Side-chain changes in a minibinder against a DUF2147 protein

A binder to this site on the DUF2147 domain-containing protein from Rhodobacterales must deal with mixed chemistry. The strands and loops of the site present aliphatic side chains and glycines alongside a tyrosine, a lysine and an arginine, so covering the nonpolar surface also means accommodating polar and charged groups.

The target sequence is: MKKLILSTAFGLGLTGMAAADPVAGIWKTAEGEEGGYLHVGIAPCGSAICGTINTAFDANGNMSPEYENLGKQIIWDMTADGGGSYSGGKIWAPDADKTYNSKMSLSGNTLTVKGCVAGGLICRGQDWKRVK

The starting design, a helical minibinder of 67 residues, is: SLTEQERIRLAIEMFSDPYQAAIQNPDNFSILRDKIKADYDSASPEEKLNKKALLDNLDDIEDLFRQ

All structures and binding outcomes described here are predictions from a computed model of the interface, not measurements.

In the starting complex, the binder's Leu10 and Met14, in helix 1, lie against target Ile122, and Leu10 also meets Leu121. Helix 4 and the binder's terminal Gln67 cover a patch that includes target Lys98, Tyr100, Val117, Ile122 and Arg124. Each trial applies changes chosen by a script to the working design, meaning the best design so far, and is judged against it.

Trial 1 changes glutamine 20 to glutamate in helix 2, and the predicted consequence for complex formation is a large loss. Gln20 has no steady contact with the target, and the variant cannot be placed on the target with confidence. The change adds a negative charge, but the contacts do not explain its cost. Gln20 stays.

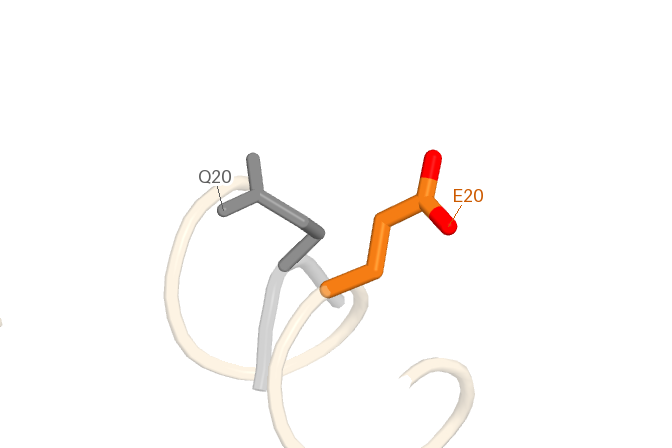
Glutamine 20 (gray) to glutamate (orange), overlaid on the earlier design's pose, with no target residue (blue in other close-ups) near enough to draw. The close-ups each come from a single predicted structure, whose polar contacts are dashed; a bond that most other predictions lack is treated as absent in the text.

Under the changes of trial 2, alanine 11 to serine and leucine 64 to methionine, predicted affinity moves downward. Ala11, in helix 1, only grazes target Leu121, whereas Leu64, in helix 4, sits among target Tyr100, Gly115, Val117, Ile122, Cys123 and Arg124. The variant has no reliable pose. Flexible methionine may fill this space less well than branched leucine, although the serine could also contribute. Neither change is kept.

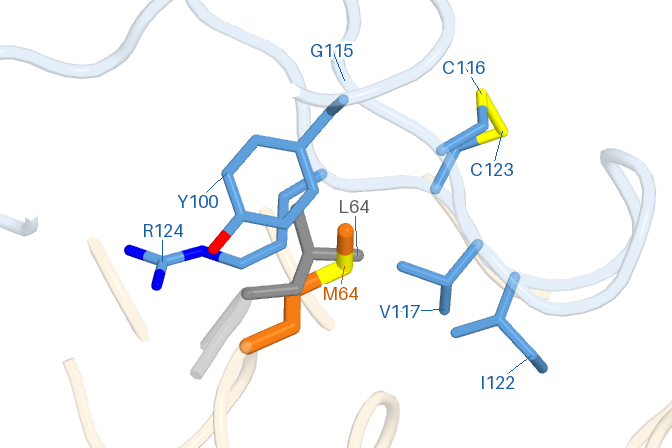
Leucine 64 to methionine, with target Tyr100, Gly115, Val117, Ile122 and Arg124.

In trial 3, with the working design as the baseline, arginine 7 to tyrosine lowers predicted affinity. Arg7, in helix 1, brushes target Ala118, Gly119 and Leu121. A rigid ring may suit this edge less well than a flexible charged chain, but the variant's placement is too uncertain to tell. The change is dropped.

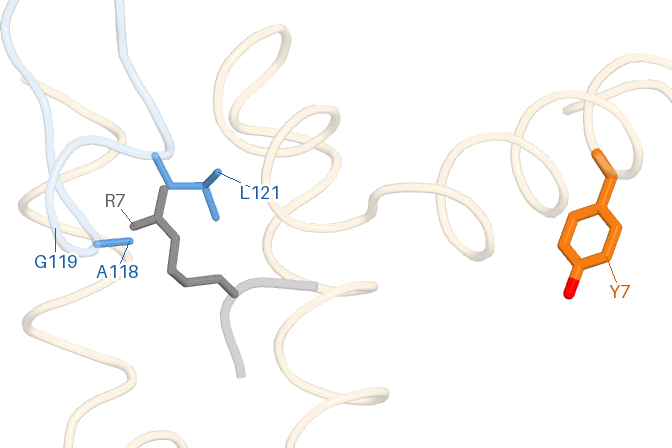
Arginine 7 to tyrosine, overlaid on the earlier pose beside target Ala118, Gly119 and Leu121.

Trial 4 combines arginine 7 to lysine, leucine 10 to methionine and asparagine 57 to phenylalanine, and the complex is predicted to be much looser. Beforehand, Arg7 is peripheral, Leu10 rests on target Leu121 and Ile122, and Asn57, in helix 4, meets target Ala118. No dependable pose emerges afterward. Phenylalanine might crowd the target loop, but its effect is not isolated. All three changes are discarded.

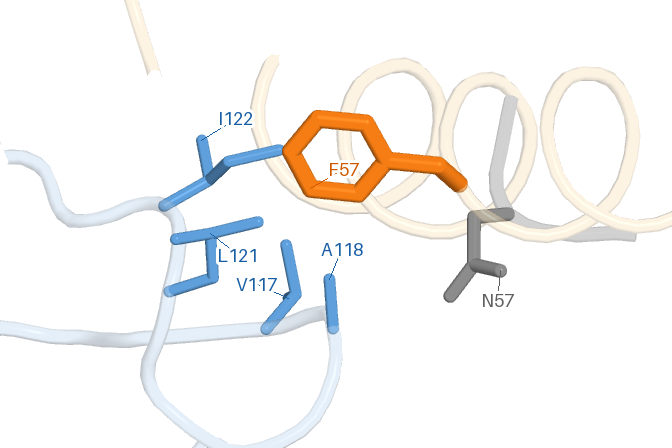
Asparagine 57 to phenylalanine, overlaid on the earlier pose beside target Val117, Ala118, Leu121 and Ile122.

The trial 5 variant, with tyrosine 19 to phenylalanine and alanine 38 to serine, is improved in predicted binding. In helix 2, Tyr19 has no steady target contact, while Phe19 lightly touches target Ile122. Position 38, in helix 3, has none before or after. Removing a hydroxyl may suit the nonpolar isoleucine, but so faint a contact does not establish which change helps. Both enter the working design.

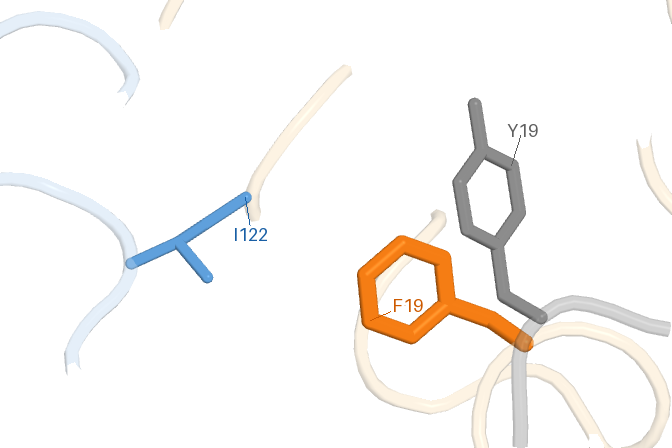
Tyrosine 19 to phenylalanine, with target Ile122.

For trial 6, modelling aspartate 60 to tryptophan, aspartate 63 to methionine and leucine 64 to tryptophan suggests much poorer binding. In the working design, Asp60 lies against target Val117, Asp63 forms a salt bridge with target Lys98, and Leu64 occupies the middle of the patch. The variant finds no convincing placement. Two bulky indoles may overfill this face of helix 4, and methionine cannot pair with a charge. The changes are rejected.

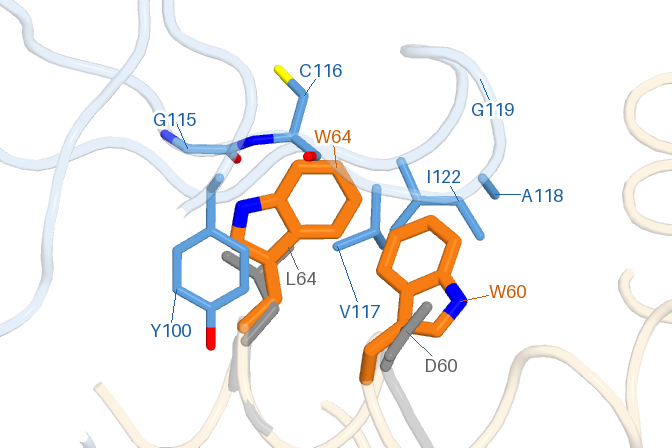
Leucine 64 and aspartate 60 to tryptophan, overlaid on the earlier pose near target Tyr100, Val117, Ala118 and Ile122.

Trial 7 changes lysine 37 to glutamate, and the computed result for complex formation is a gain. Neither residue at this helix 3 position steadily contacts the target. Elsewhere, binder Leu2 gains contact with target Ala118 as binder Asn57 loses it. The charge reversal might favor a site bearing lysine and arginine, or subtly adjust the helices, but no direct contact explains the gain. Glu37 is carried forward.

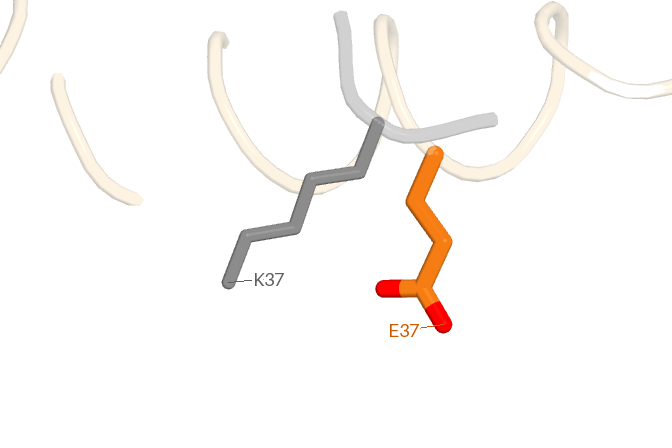
Lysine 37 to glutamate, with no target residue close enough to draw.

Under glutamine 67 to histidine, in trial 8, modelled affinity falls. The terminal glutamine lies against target Tyr100 and forms a hydrogen bond with it. Histidine gives up both interactions, instead touching target Ala96 and making a backbone hydrogen bond to Arg124. The flexible amide probably reaches the tyrosine in a way that the ring cannot. Gln67 stays.

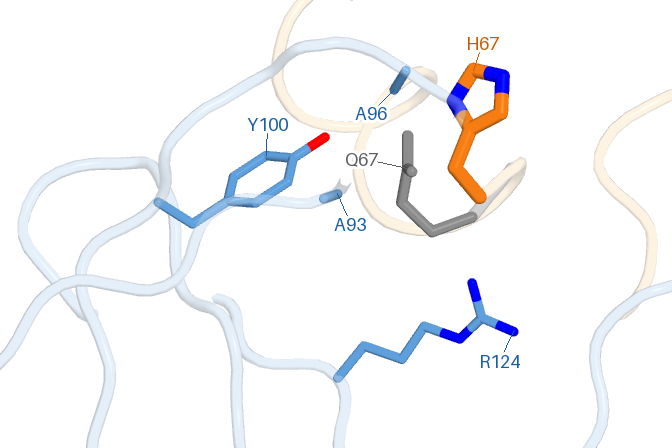
Glutamine 67 to histidine, with target Ala93, Ala96, Tyr100 and Arg124.

In trial 9, leucine 10 to valine, aspartate 63 to serine and phenylalanine 65 to methionine together keep predicted affinity near baseline. Val10 still meets target Leu121. Ser63 touches target Lys98 without the salt bridge, and Met65 keeps contact with target Arg124 but loses Ile122. Meanwhile, binder Arg7 and Ala11 settle against target Leu121, and binder Phe19 against Ile122, which may offset the losses. The working design is unchanged.

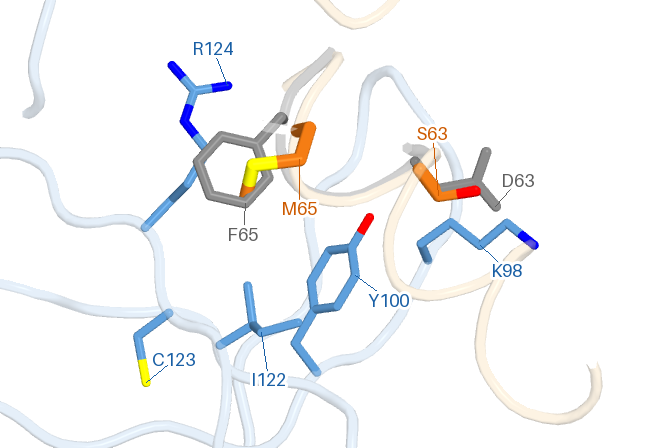
Phenylalanine 65 to methionine and aspartate 63 to serine, with target Lys98, Tyr100, Ile122 and Arg124.

With aspartate 34 to glutamate, in trial 10, the complex is expected to be about as tight as before. This helix 3 side chain gains a methylene, keeps its charge and has no steady target contact in either form, consistent with a neutral result. The change is not adopted.

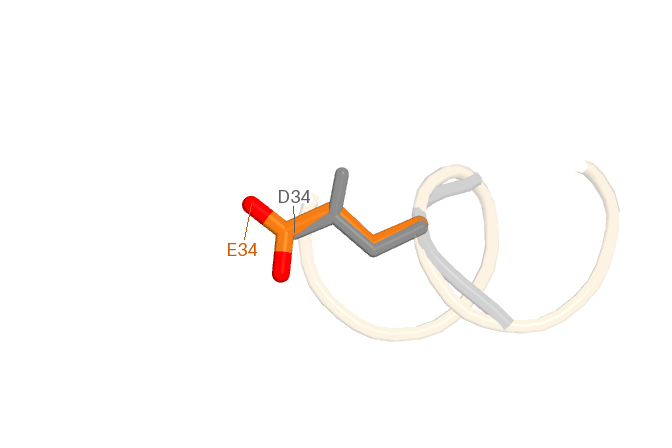
Aspartate 34 to glutamate, with no target residue within drawing range.

The trial 11 variant, bearing threonine 3 to serine, phenylalanine 15 to histidine and serine 16 to alanine, shows improved predicted binding. Positions 3 and 15 lie in loops and position 16 in helix 2, and none steadily contacts the target before or after. However, binder Gln5 gains hydrogen bonds to the backbone of target Ala118 and Gly119 and rests against Leu121. Binder Leu2 leaves Ala118, and binder Leu10 and Met14 leave Leu121. The changes may jointly reposition helix 1, allowing an amide to satisfy the target loop's backbone. All three are kept.

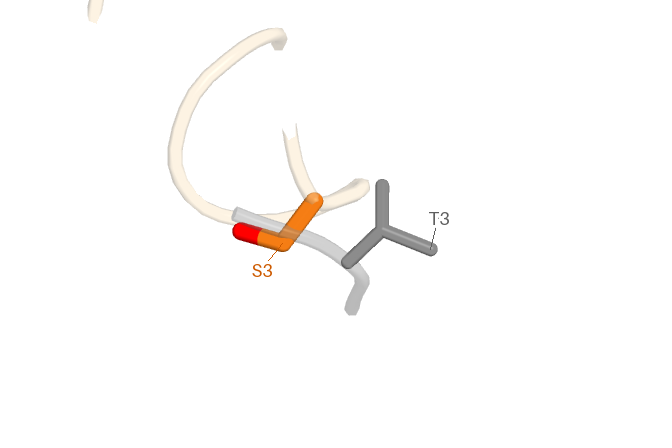
Threonine 3 to serine, with no target residue near enough to show.

In trial 12, modelling glutamine 67 to arginine suggests poorer binding. Arginine retains the packing against target Tyr100 and the backbone hydrogen bond to Arg124, and adds contact with target Ala96, but the hydrogen bond to Tyr100 disappears. Histidine loses the same bond, which suggests that it matters more than added contact. Gln67 is retained.

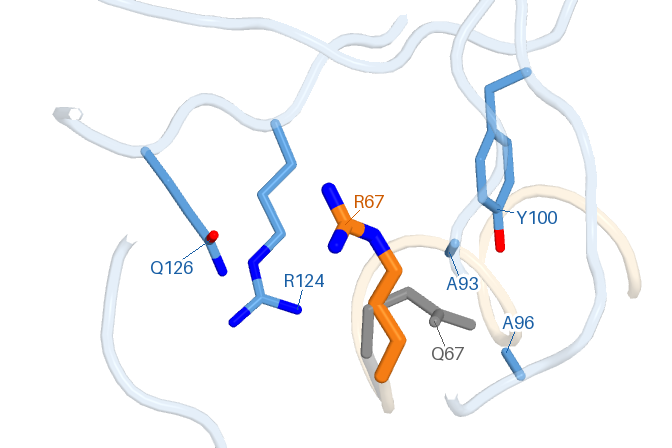
Glutamine 67 to arginine, with target Ala93, Ala96, Tyr100, Arg124 and Gln126.

Trial 13 changes glutamine 24 to lysine, with essentially no predicted difference in complex formation. Neither side chain at this helix 2 position steadily engages the target. An added positive charge is tolerated here, so net charge alone seems a poor guide. The working design keeps Gln24.

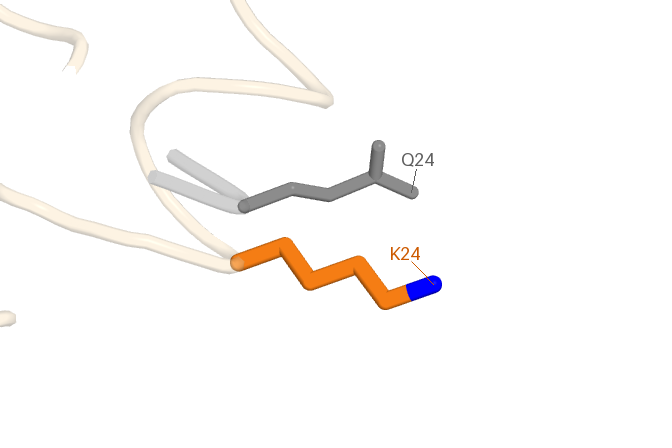
Glutamine 24 to lysine, with no target residue close enough to draw.

Under leucine 64 to alanine and phenylalanine 65 to tyrosine, in trial 14, predicted affinity drops steeply. Leu64 spans the patch from target Tyr100 to Ile122, Phe65 lies on target Ile122 and Arg124, and both make backbone hydrogen bonds to Arg124. The variant cannot be positioned reliably. Alanine probably leaves a void, and tyrosine may bring a hydroxyl against nonpolar surface, but the effects are not separated. Both changes are discarded.

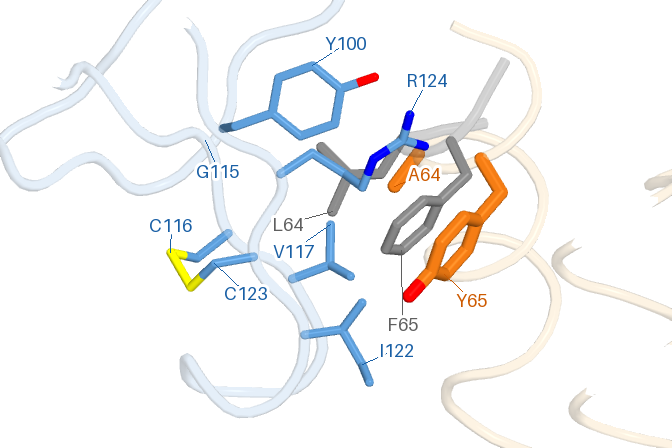
Leucine 64 to alanine and phenylalanine 65 to tyrosine, with target Tyr100, Val117, Ile122 and Arg124.

In trial 15, glutamine 5 to serine, isoleucine 12 to valine and phenylalanine 65 to tryptophan lower predicted affinity relative to the working design. Ser5 loses the hydrogen bonds to target Ala118 and Gly119, and Val12 only skims target Ile122, against which Ile12 packs. Trp65 keeps the phenylalanine's contacts and adds target Cys123, while binder Leu64 loses Ile122. The shorter helix 1 side chains seem to lack reach, and the larger ring may displace its neighbor. None is kept.

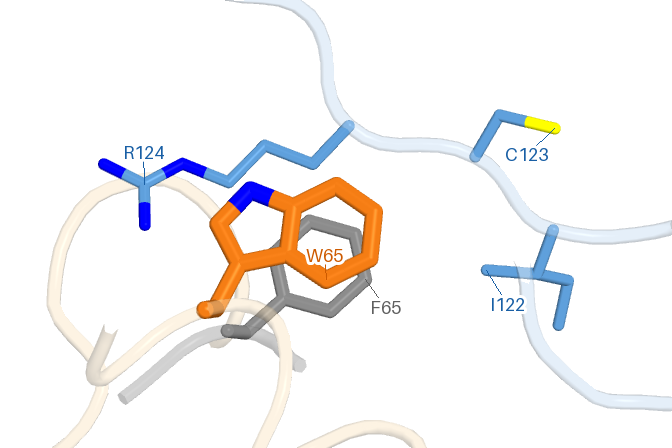
Phenylalanine 65 to tryptophan, with target Ile122, Cys123 and Arg124.

Trial 16 introduces aspartate 60 to valine, aspartate 63 to tryptophan and arginine 66 to glutamate, and the complex is expected to be far looser. Before the changes, Asp60 meets target Val117, Asp63 pairs with target Lys98, and Arg66 just reaches target Arg124. No trustworthy pose follows. Since trial 9 tolerates loss of the salt bridge, tryptophan's bulk or valine's weak helix preference may contribute here. The set is rejected.

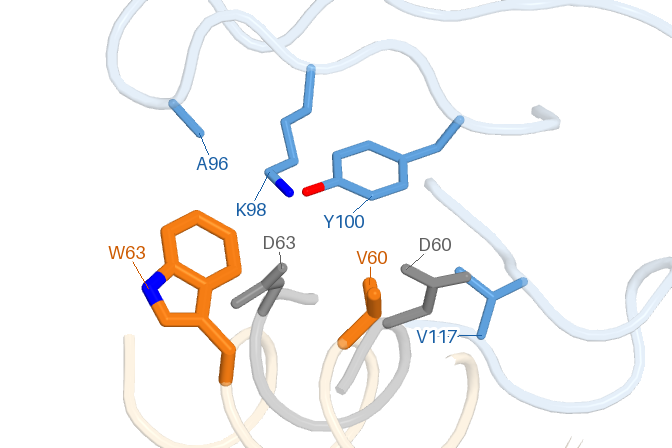
Aspartate 63 to tryptophan and aspartate 60 to valine, with target Ala96, Lys98, Tyr100 and Val117.

The trial 17 variant, with isoleucine 12 to methionine and leucine 64 to lysine, is severely impaired in predicted binding. Both original residues contact target Ile122, and the model cannot settle on a placement for the variant. Lysine would bring a charge into the largely nonpolar surroundings of Leu64, a plausible penalty, although methionine may add to it. Neither change is retained.

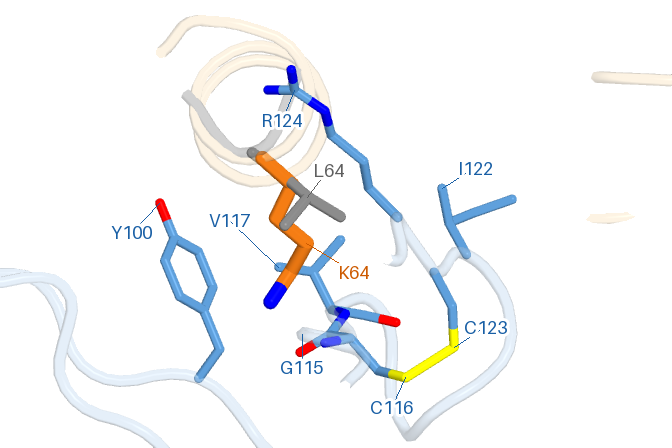
Leucine 64 to lysine, overlaid on the earlier pose among target Tyr100, Val117, Ile122 and Arg124.

The best design overall is that of trial 11, which is predicted to bind far better than the start and has a confidently modelled interface. It carries threonine 3 to serine, phenylalanine 15 to histidine, serine 16 to alanine, tyrosine 19 to phenylalanine, lysine 37 to glutamate and alanine 38 to serine.

Its sequence is: SLSEQERIRLAIEMHADPFQAAIQNPDNFSILRDKIESDYDSASPEEKLNKKALLDNLDDIEDLFRQ

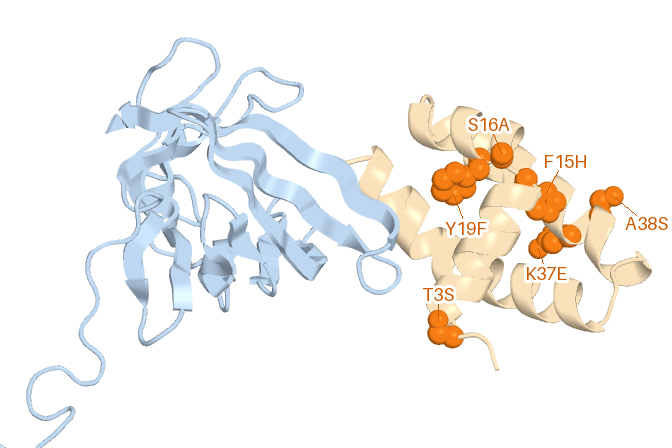
The final complex, with the target pale blue, the binder pale orange and side chains that differ from the start as orange spheres.

Against this target, the predictions favor a medium-sized, branched nonpolar side chain at binder position 64, where leucine fits among target Tyr100, Val117, Ile122 and Arg124. Every variant replacing it fares worse, although each also carries other changes. Binder Ile8, Ile12, Ile61 and Phe65 extend the nonpolar cover over target Val117, Leu121 and Ile122. Around this core, the models favor glutamine at position 67 for a hydrogen bond to target Tyr100 and, less directly, glutamine at position 5 for the backbone of target Ala118 and Gly119. Binder positions 64, 65 and 67 make backbone hydrogen bonds to target Arg124. Small polar side chains appear to suit positions 60 and 63, though the salt bridge from Asp63 to target Lys98 seems replaceable.

The predictions disfavor histidine or arginine at position 67, tyrosine at 7 and glutamate at 20, as well as combinations that shrink or charge position 64 or add bulky rings to the contact face of helix 4. All the retained changes lie outside the main contacts, so the favored approach preserves the nonpolar core and its hydrogen-bonding rim while varying the residues that may position them.